Interviewer: What surface does this nanobody cover? The target is an HPt domain-containing protein from Saccharospirillum, possibly a single domain of it.

Target sequence: MTADQPDQHLDDAALTDLRDLLEDDFSDLIETFLGDARERYTELVALNQHPEPDAQTVRGTAHSFKGSCLNVGVTRLAQLCRRLEEMANADQLDSVDSLLADIGTELTEVERLLRSQYL

Starting nanobody: QVQLVESGGGLVQAGGSLRLSCAASGSDISSSPMGWYRQAPGKQRELVAVILSSGTTLYADSVEGRSTISSDNAKNTVYLQLSSLKPEDTAVYYCNALMWDEDTPGGIVSYWGQGTQVTVSS

This is the structural model for those sequences.
Amino acid sequence: MTADQPDQHLDDAALTDLRDLLEDDFSDLIETFLGDARERYTELVALNQHPEPDAQTVRGTAHSFKGSCLNVGVTRLAQLCRRLEEMANADQLDSVDSLLADIGTELTEVERLLRSQYL
Amino acid sequence: QVQLVESGGGLVQAGGSLRLSCAASGSDISSSPMGWYRQAPGKQRELVAVILSSGTTLYADSVEGRSTISSDNAKNTVYLQLSSLKPEDTAVYYCNALMWDEDTPGGIVSYWGQGTQVTVSS
Repeated sequence: MTADQPDQHLDDAALTDLRDLLEDDFSDLIETFLGDARERYTELVALNQHPEPDAQTVRGTAHSFKGSCLNVGVTRLAQLCRRLEEMANADQLDSVDSLLADIGTELTEVERLLRSQYL
Repeated sequence: QVQLVESGGGLVQAGGSLRLSCAASGSDISSSPMGWYRQAPGKQRELVAVILSSGTTLYADSVEGRSTISSDNAKNTVYLQLSSLKPEDTAVYYCNALMWDEDTPGGIVSYWGQGTQVTVSS
């Protein structure tokens, strides 16, 4: 089994490297990430409320969300987004409710951790 | 406190048009999905249209080609233009917003307006 759900929420080494590289701009990067993540998540929830969710749009949103997470080292959330992207690719959207709930829960925890440890 | 207030409903002749408005207060709608739902007597509430913060729009099959959802972020208002109205479009129309709230488990709070009645006469 691959490590699809890493034990850690954040890659602290990657975040520390970004903070050292970006200096004064680091907090803006993190706040931009959190704002974008909240928007992507609310969009996924809205898409899933449609009686026939558009798999291509869900896939694209999940793909973008995954990419944003990887860029800042938000690893567990990135893995959840990858699973959603894979399910959308396989047209298995009838079973995504629990995964979307997991994504929301993880985003809440990621925001708490980033604010307490890096902001 | 977030409040959504619908307006623009009324009695209209079959084949006619209406523009519904949803004025939001207490929060900025530009980063939130906004939607219109409707409920006819004795029926479940059903999706009509959603506009995502990205600008992407989604429509129920029953109104595709006959409706347009749009937003005016400067006025904090979402619109639903309905055309070629049919008697089966008769319903109470509700505005909905999905917003992130960090204090809510799962992060999503759903807000609803009071509704505006649309009645389409044959």

Designer: A mostly helical face. On the target, Tyr41, Val45, Ala46, Leu47 and Leu107 offer nonpolar surface, Glu39 and Glu43 form an acidic patch, and Gln49 and His50 lie in a loop. Numbering is sequential along each chain, with no antibody scheme. All structures and all rises or falls in binding are computed predictions, unconfirmed by measurement.

Interviewer: The starting design is the current lead. What does its Leu58→Tyr replacement in CDR2 do?

Designer: Computed binding goes down sharply. The leucine rests against target Leu47, whereas the mutant cannot be placed on the target with any confidence. The larger ring may be hard to accommodate.

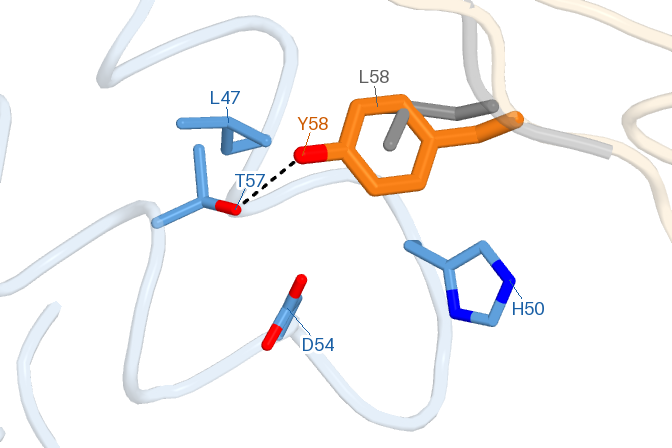
Leu58→Tyr near target Leu47, His50, Asp54 and Thr57, with the old side chain gray, the new one orange and target residues blue. The close-ups each come from a single predicted structure, whose polar contacts are dashed; the text follows the consensus of the predictions, so the two can differ.

Interviewer: What about Tyr59→Glu in CDR2 with Trp100→Tyr in CDR3?

Designer: Computed binding goes down. The binder's Tyr59 makes a backbone hydrogen bond to target His50, which glutamate only grazes. The smaller ring at 100 keeps target Arg38 and Leu107, loses Tyr41 and hydrogen-bonds to Thr108. The backbone of binder Gly106 picks up a bond to target Tyr41. Either replacement could be responsible.

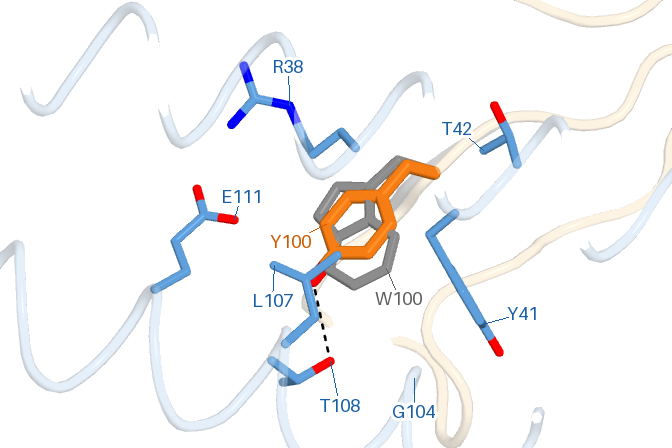
Trp100→Tyr with target Arg38, Tyr41, Leu107 and Thr108.

Interviewer: And Ser53→Ile with Leu58→Val, both in CDR2?

Designer: Computed binding goes up, and this mutant becomes the current lead. Serine hydrogen-bonds to target Glu43; isoleucine bonds to it through the backbone and lies against both Glu39 and Glu43, probably using their nonpolar stems. Valine only brushes target Leu47, Asp54 and Thr57. In CDR3, binder Leu98 gains target Gln49 while Trp100 loses target Thr108. The two replacements cannot be credited separately.

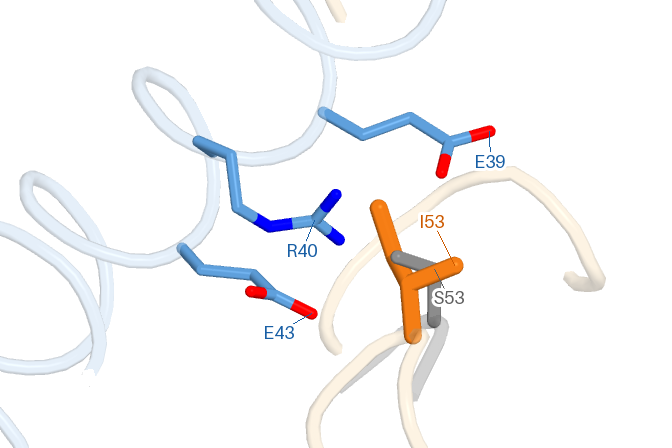
Ser53→Ile beside target Glu39, Arg40 and Glu43.

Interviewer: How does Asn96→Leu, at the base of CDR3, fare?

Designer: It sends computed binding down. The asparagine hydrogen-bonds to target Gln49, which a leucine side chain cannot do, and the leucine finds no lasting partner. Binder Leu98 also loses Gln49, though Trp100 regains target Thr108. That glutamine seems to need a polar partner here.

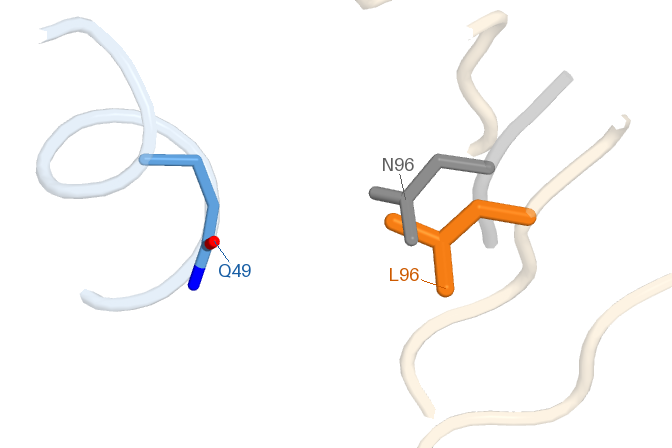
Asn96→Leu next to target Gln49.

Interviewer: Suppose CDR2 takes Leu52→Ser and Ile53→Thr.

Designer: Computed binding goes down a long way. In the current lead, these residues together cover target Glu39, Glu43 and Leu47. The mutant has no reliable bound arrangement, perhaps because two small polar side chains leave too little nonpolar surface.

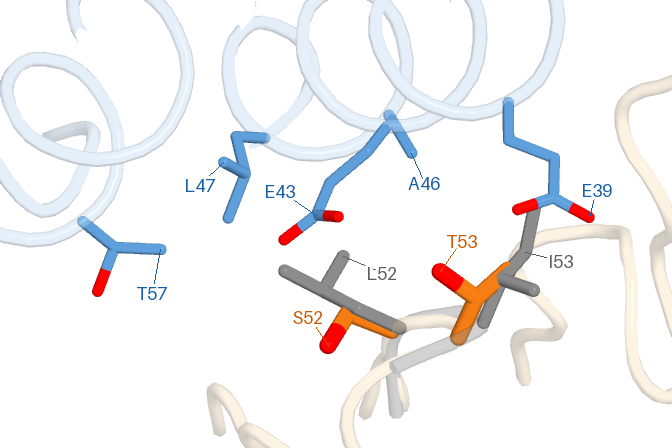
Leu52→Ser and Ile53→Thr with target Glu39, Glu43 and Leu47.

Interviewer: What happens with Ile108→Val in CDR3?

Designer: Computed binding goes up by a large margin, giving a new current lead. Both side chains sit against target Tyr41, Thr42 and Val45, so the contacts don't explain the gain. Valine keeps the branched, nonpolar shape with one carbon fewer, and may simply fit more comfortably.

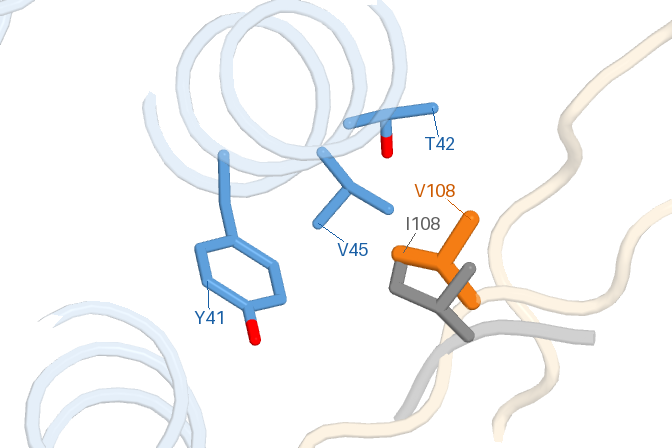
Ile108→Val against target Tyr41, Thr42 and Val45.

Interviewer: Take Leu52→Met in CDR2 with Gly106→Val in CDR3.

Designer: There is a steep cost: computed binding goes down. Methionine keeps leucine's contacts with target Glu43 and Leu47 and adds Ala46. The backbone bond at binder 106 switches from target Thr108 to Tyr41. Binder Val58 moves from target Asp54 and Thr57 to His50, and Asn96 loses its bond to target Gln49. Either the longer side chain or the loss of glycine's flexibility could shift the loops.

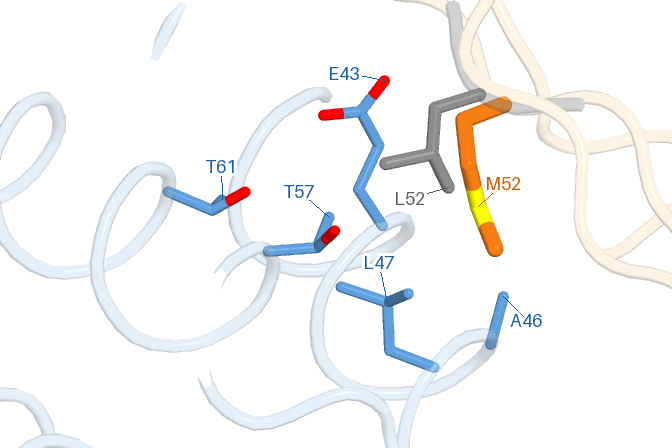
Leu52→Met near target Glu43, Ala46 and Leu47.

Interviewer: And Leu52→Tyr with Met99→His in CDR3?

Designer: Computed binding goes far down. Tyrosine also adds target Ala46, while position 99 hardly reaches target Thr42 with either residue. Binder Ser31 and Ser54 gain hydrogen bonds to target Glu39 and Glu43, respectively, but Pro33 loses target Glu43. In the framework, Tyr37 loses its bond to target Gln49, and the binder's own Leu47 leaves target His50. The ring may tilt the nanobody, though its effect isn't isolated.

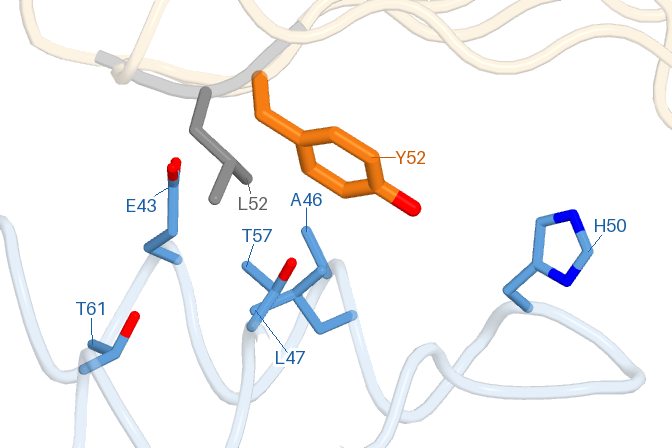
Leu52→Tyr with target Glu43, Ala46, Leu47 and His50.

Interviewer: What comes of Ser31→Gln in CDR1 with Ile53→Asp?

Designer: Computed binding goes down heavily. Binder position 31 only skims target Glu39, before and after. Aspartate swaps isoleucine's packing for a negative charge close to target Glu39 and Glu43, so repulsion is the likely cause. Binder Val58 also slips off target Asp54.

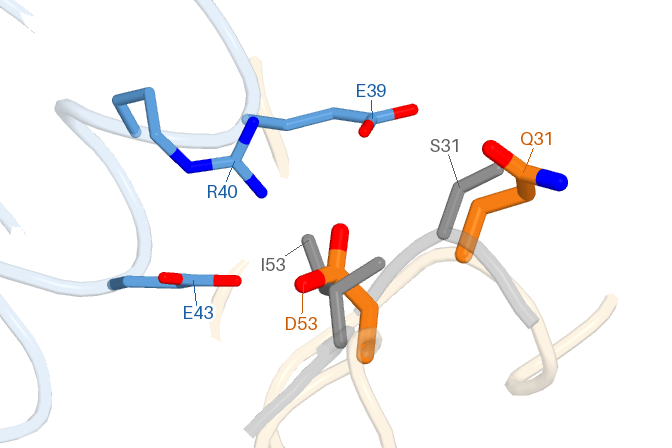
Ile53→Asp and Ser31→Gln near target Glu39, Arg40 and Glu43.

Interviewer: How about Ile53→Leu alone?

Designer: Computed binding goes down, and by a lot. Leucine keeps the same contacts with target Glu39 and Glu43, but neighbouring binder Ser54 loses its backbone bond to Glu43. Isoleucine branches closer to the backbone, which may hold the loop in a shape that allows that bond.

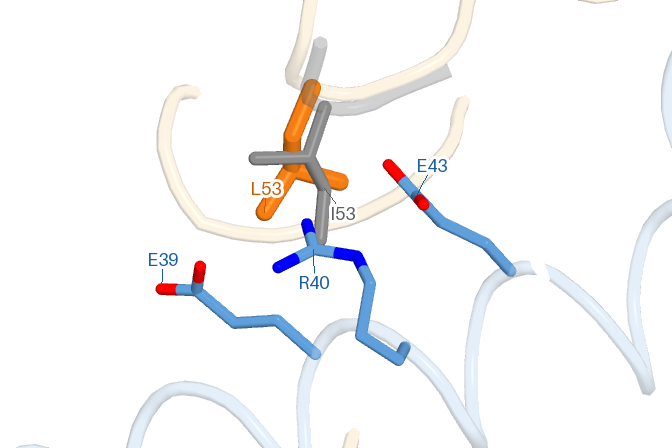
Ile53→Leu beside target Glu39, Arg40 and Glu43.

Interviewer: What does Met99→Lys with Trp100→Tyr give in CDR3?

Designer: Computed binding goes up, so both pass into the current lead. Lysine, like methionine, scarcely meets target Thr42, and tyrosine covers target Arg38, Tyr41 and Leu107 as tryptophan does. The contacts offer no explanation, although a positive charge might suit this acidic target. Trp100→Tyr also appears in the weaker-predicted mutant with Tyr59→Glu, so tyrosine alone cannot be called the cause.

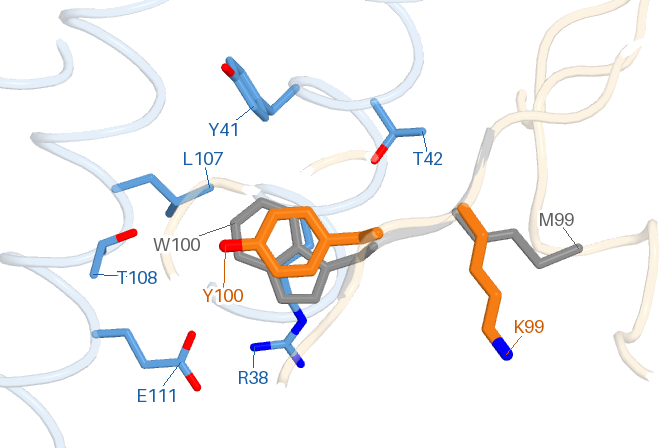
Met99→Lys and Trp100→Tyr with target Arg38, Tyr41, Thr42 and Leu107.

Interviewer: Consider Ser54→Ile and Val58→Tyr in CDR2.

Designer: Computed binding goes down markedly. Binder position 54 keeps its backbone bond to target Glu43. Valine now rests on target Asp54 and Thr57; tyrosine instead lies against Leu47 and His50, hydrogen-bonding to His50 and the backbone of Ala46. Meanwhile, binder Asn96 and Ser110 lose their bonds to target Gln49. As with Leu58→Tyr, the ring may disturb how the nanobody sits.

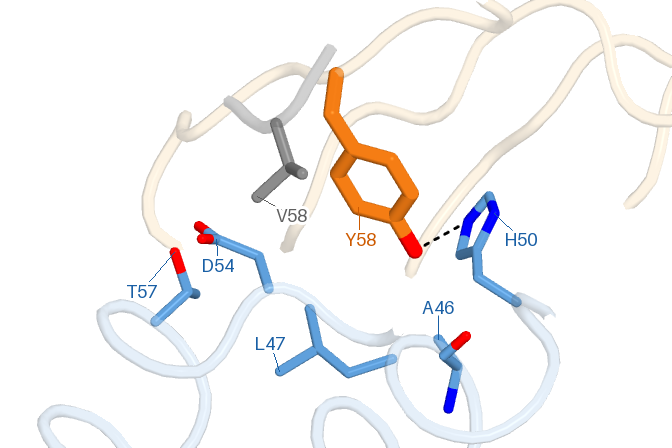
Val58→Tyr among target Ala46, Leu47, His50, Asp54 and Thr57.

Interviewer: What if Ile53→Ser and Val58→Leu restore those starting residues?

Designer: Computed binding goes down substantially. Serine hydrogen-bonds to target Glu43 but gives up the packing against both glutamates. Leucine touches target Leu47 and Asp54 and loses Thr57. Again binder Asn96 and Ser110 let go of target Gln49. This supports the isoleucine and valine as a pair, without separating them.

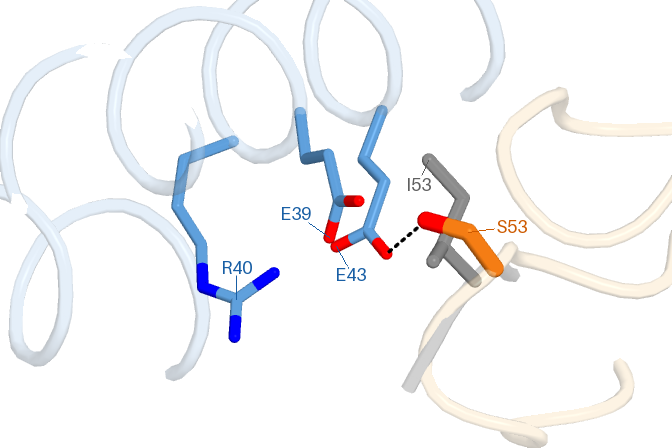
Ile53→Ser near target Glu39, Arg40 and Glu43.

Interviewer: And Val58→Ala with Glu102→Ile in CDR3?

Designer: Computed binding goes well down. Alanine holds neither target Asp54 nor Thr57, presumably being too short. At binder 102, glutamate just grazes target Arg38, while isoleucine rests on Glu111. The bonds from binder Asn96 and Ser110 to target Gln49 disappear here too. Either replacement may contribute.

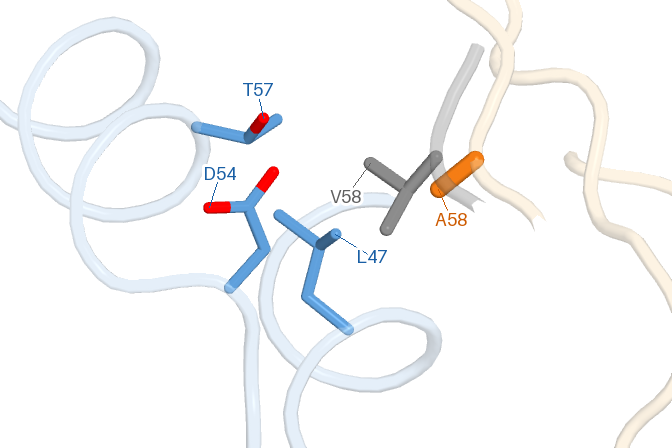
Val58→Ala with target Leu47, Asp54 and Thr57.

Interviewer: What about Asn96→Arg and Leu98→Arg in CDR3?

Designer: Computed binding goes down drastically. The asparagine bonds to target Gln49, and the leucine covers target Val45, Ala46 and Gln49. With both arginines, no dependable complex is predicted. Long, charged side chains probably suit this largely nonpolar spot poorly.

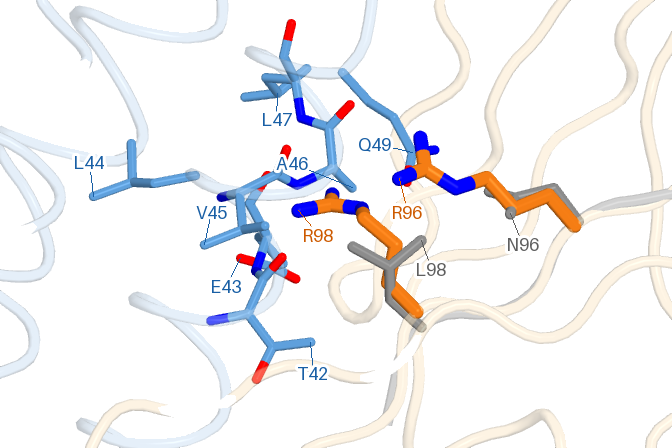
Asn96→Arg and Leu98→Arg, laid onto the earlier design's pose, near target Val45, Ala46 and Gln49.

Interviewer: How does Ile53→Tyr with Pro105→Arg in CDR3 turn out?

Designer: Computed binding goes down strongly. Tyrosine keeps isoleucine's contacts with target Glu39 and Glu43, and arginine keeps proline's with target Thr108, adding a backbone bond. But binder Ser54 loses its backbone bond to target Glu43, as it does with Ile53→Leu. That loss may matter, as may removing a proline that stiffens CDR3.

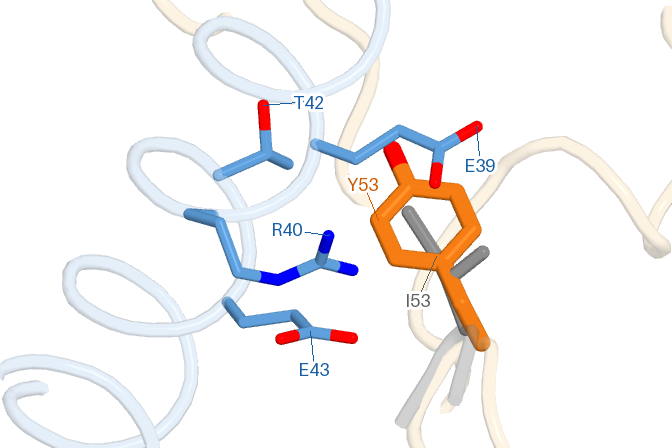
Ile53→Tyr beside target Glu39, Arg40, Thr42 and Glu43.

Interviewer: Which design comes out best overall?

Designer: The one carrying Ser53→Ile, Leu58→Val, Met99→Lys, Trp100→Tyr and Ile108→Val. Its computed binding is far above that of the start, and its interface is predicted with confidence.

Its sequence: QVQLVESGGGLVQAGGSLRLSCAASGSDISSSPMGWYRQAPGKQRELVAVILISGTTVYADSVEGRSTISSDNAKNTVYLQLSSLKPEDTAVYYCNALKYDEDTPGGVVSYWGQGTQVTVSS

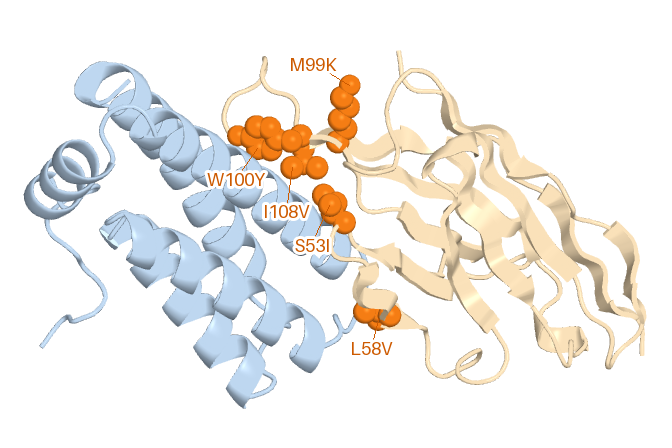
The whole final complex, with the target pale blue, the binder pale orange and side chains that differ from the start as orange spheres.

Interviewer: So what does this target want from a binder?

Designer: The predictions favor moderately sized, branched nonpolar side chains along its helical face. In CDR2, that means Leu52 over target Glu43 and Leu47, Ile53 over the two glutamates, and Val58 against target Asp54 and Thr57. In CDR3, it means Leu98 over target Val45 and Ala46, and Val108, the clearest single gain, against target Tyr41, Thr42 and Val45. An aromatic ring at binder 100 covers target Arg38, Tyr41 and Leu107, with tyrosine favored alongside Lys99.

They also favor keeping the hydrogen bonds from binder Tyr37, Asn96 and Ser110 to target Gln49, and from the backbone of binder 53 and 54 to target Glu43. They argue against tyrosine at binder 58, leucine or negative charge at 53, leucine at 96, and arginines at 96 and 98 together. Every mutant that changes binder Leu52 also does poorly, though always with a second replacement. Extra local contact is no guarantee of better predicted binding when those hydrogen bonds are lost.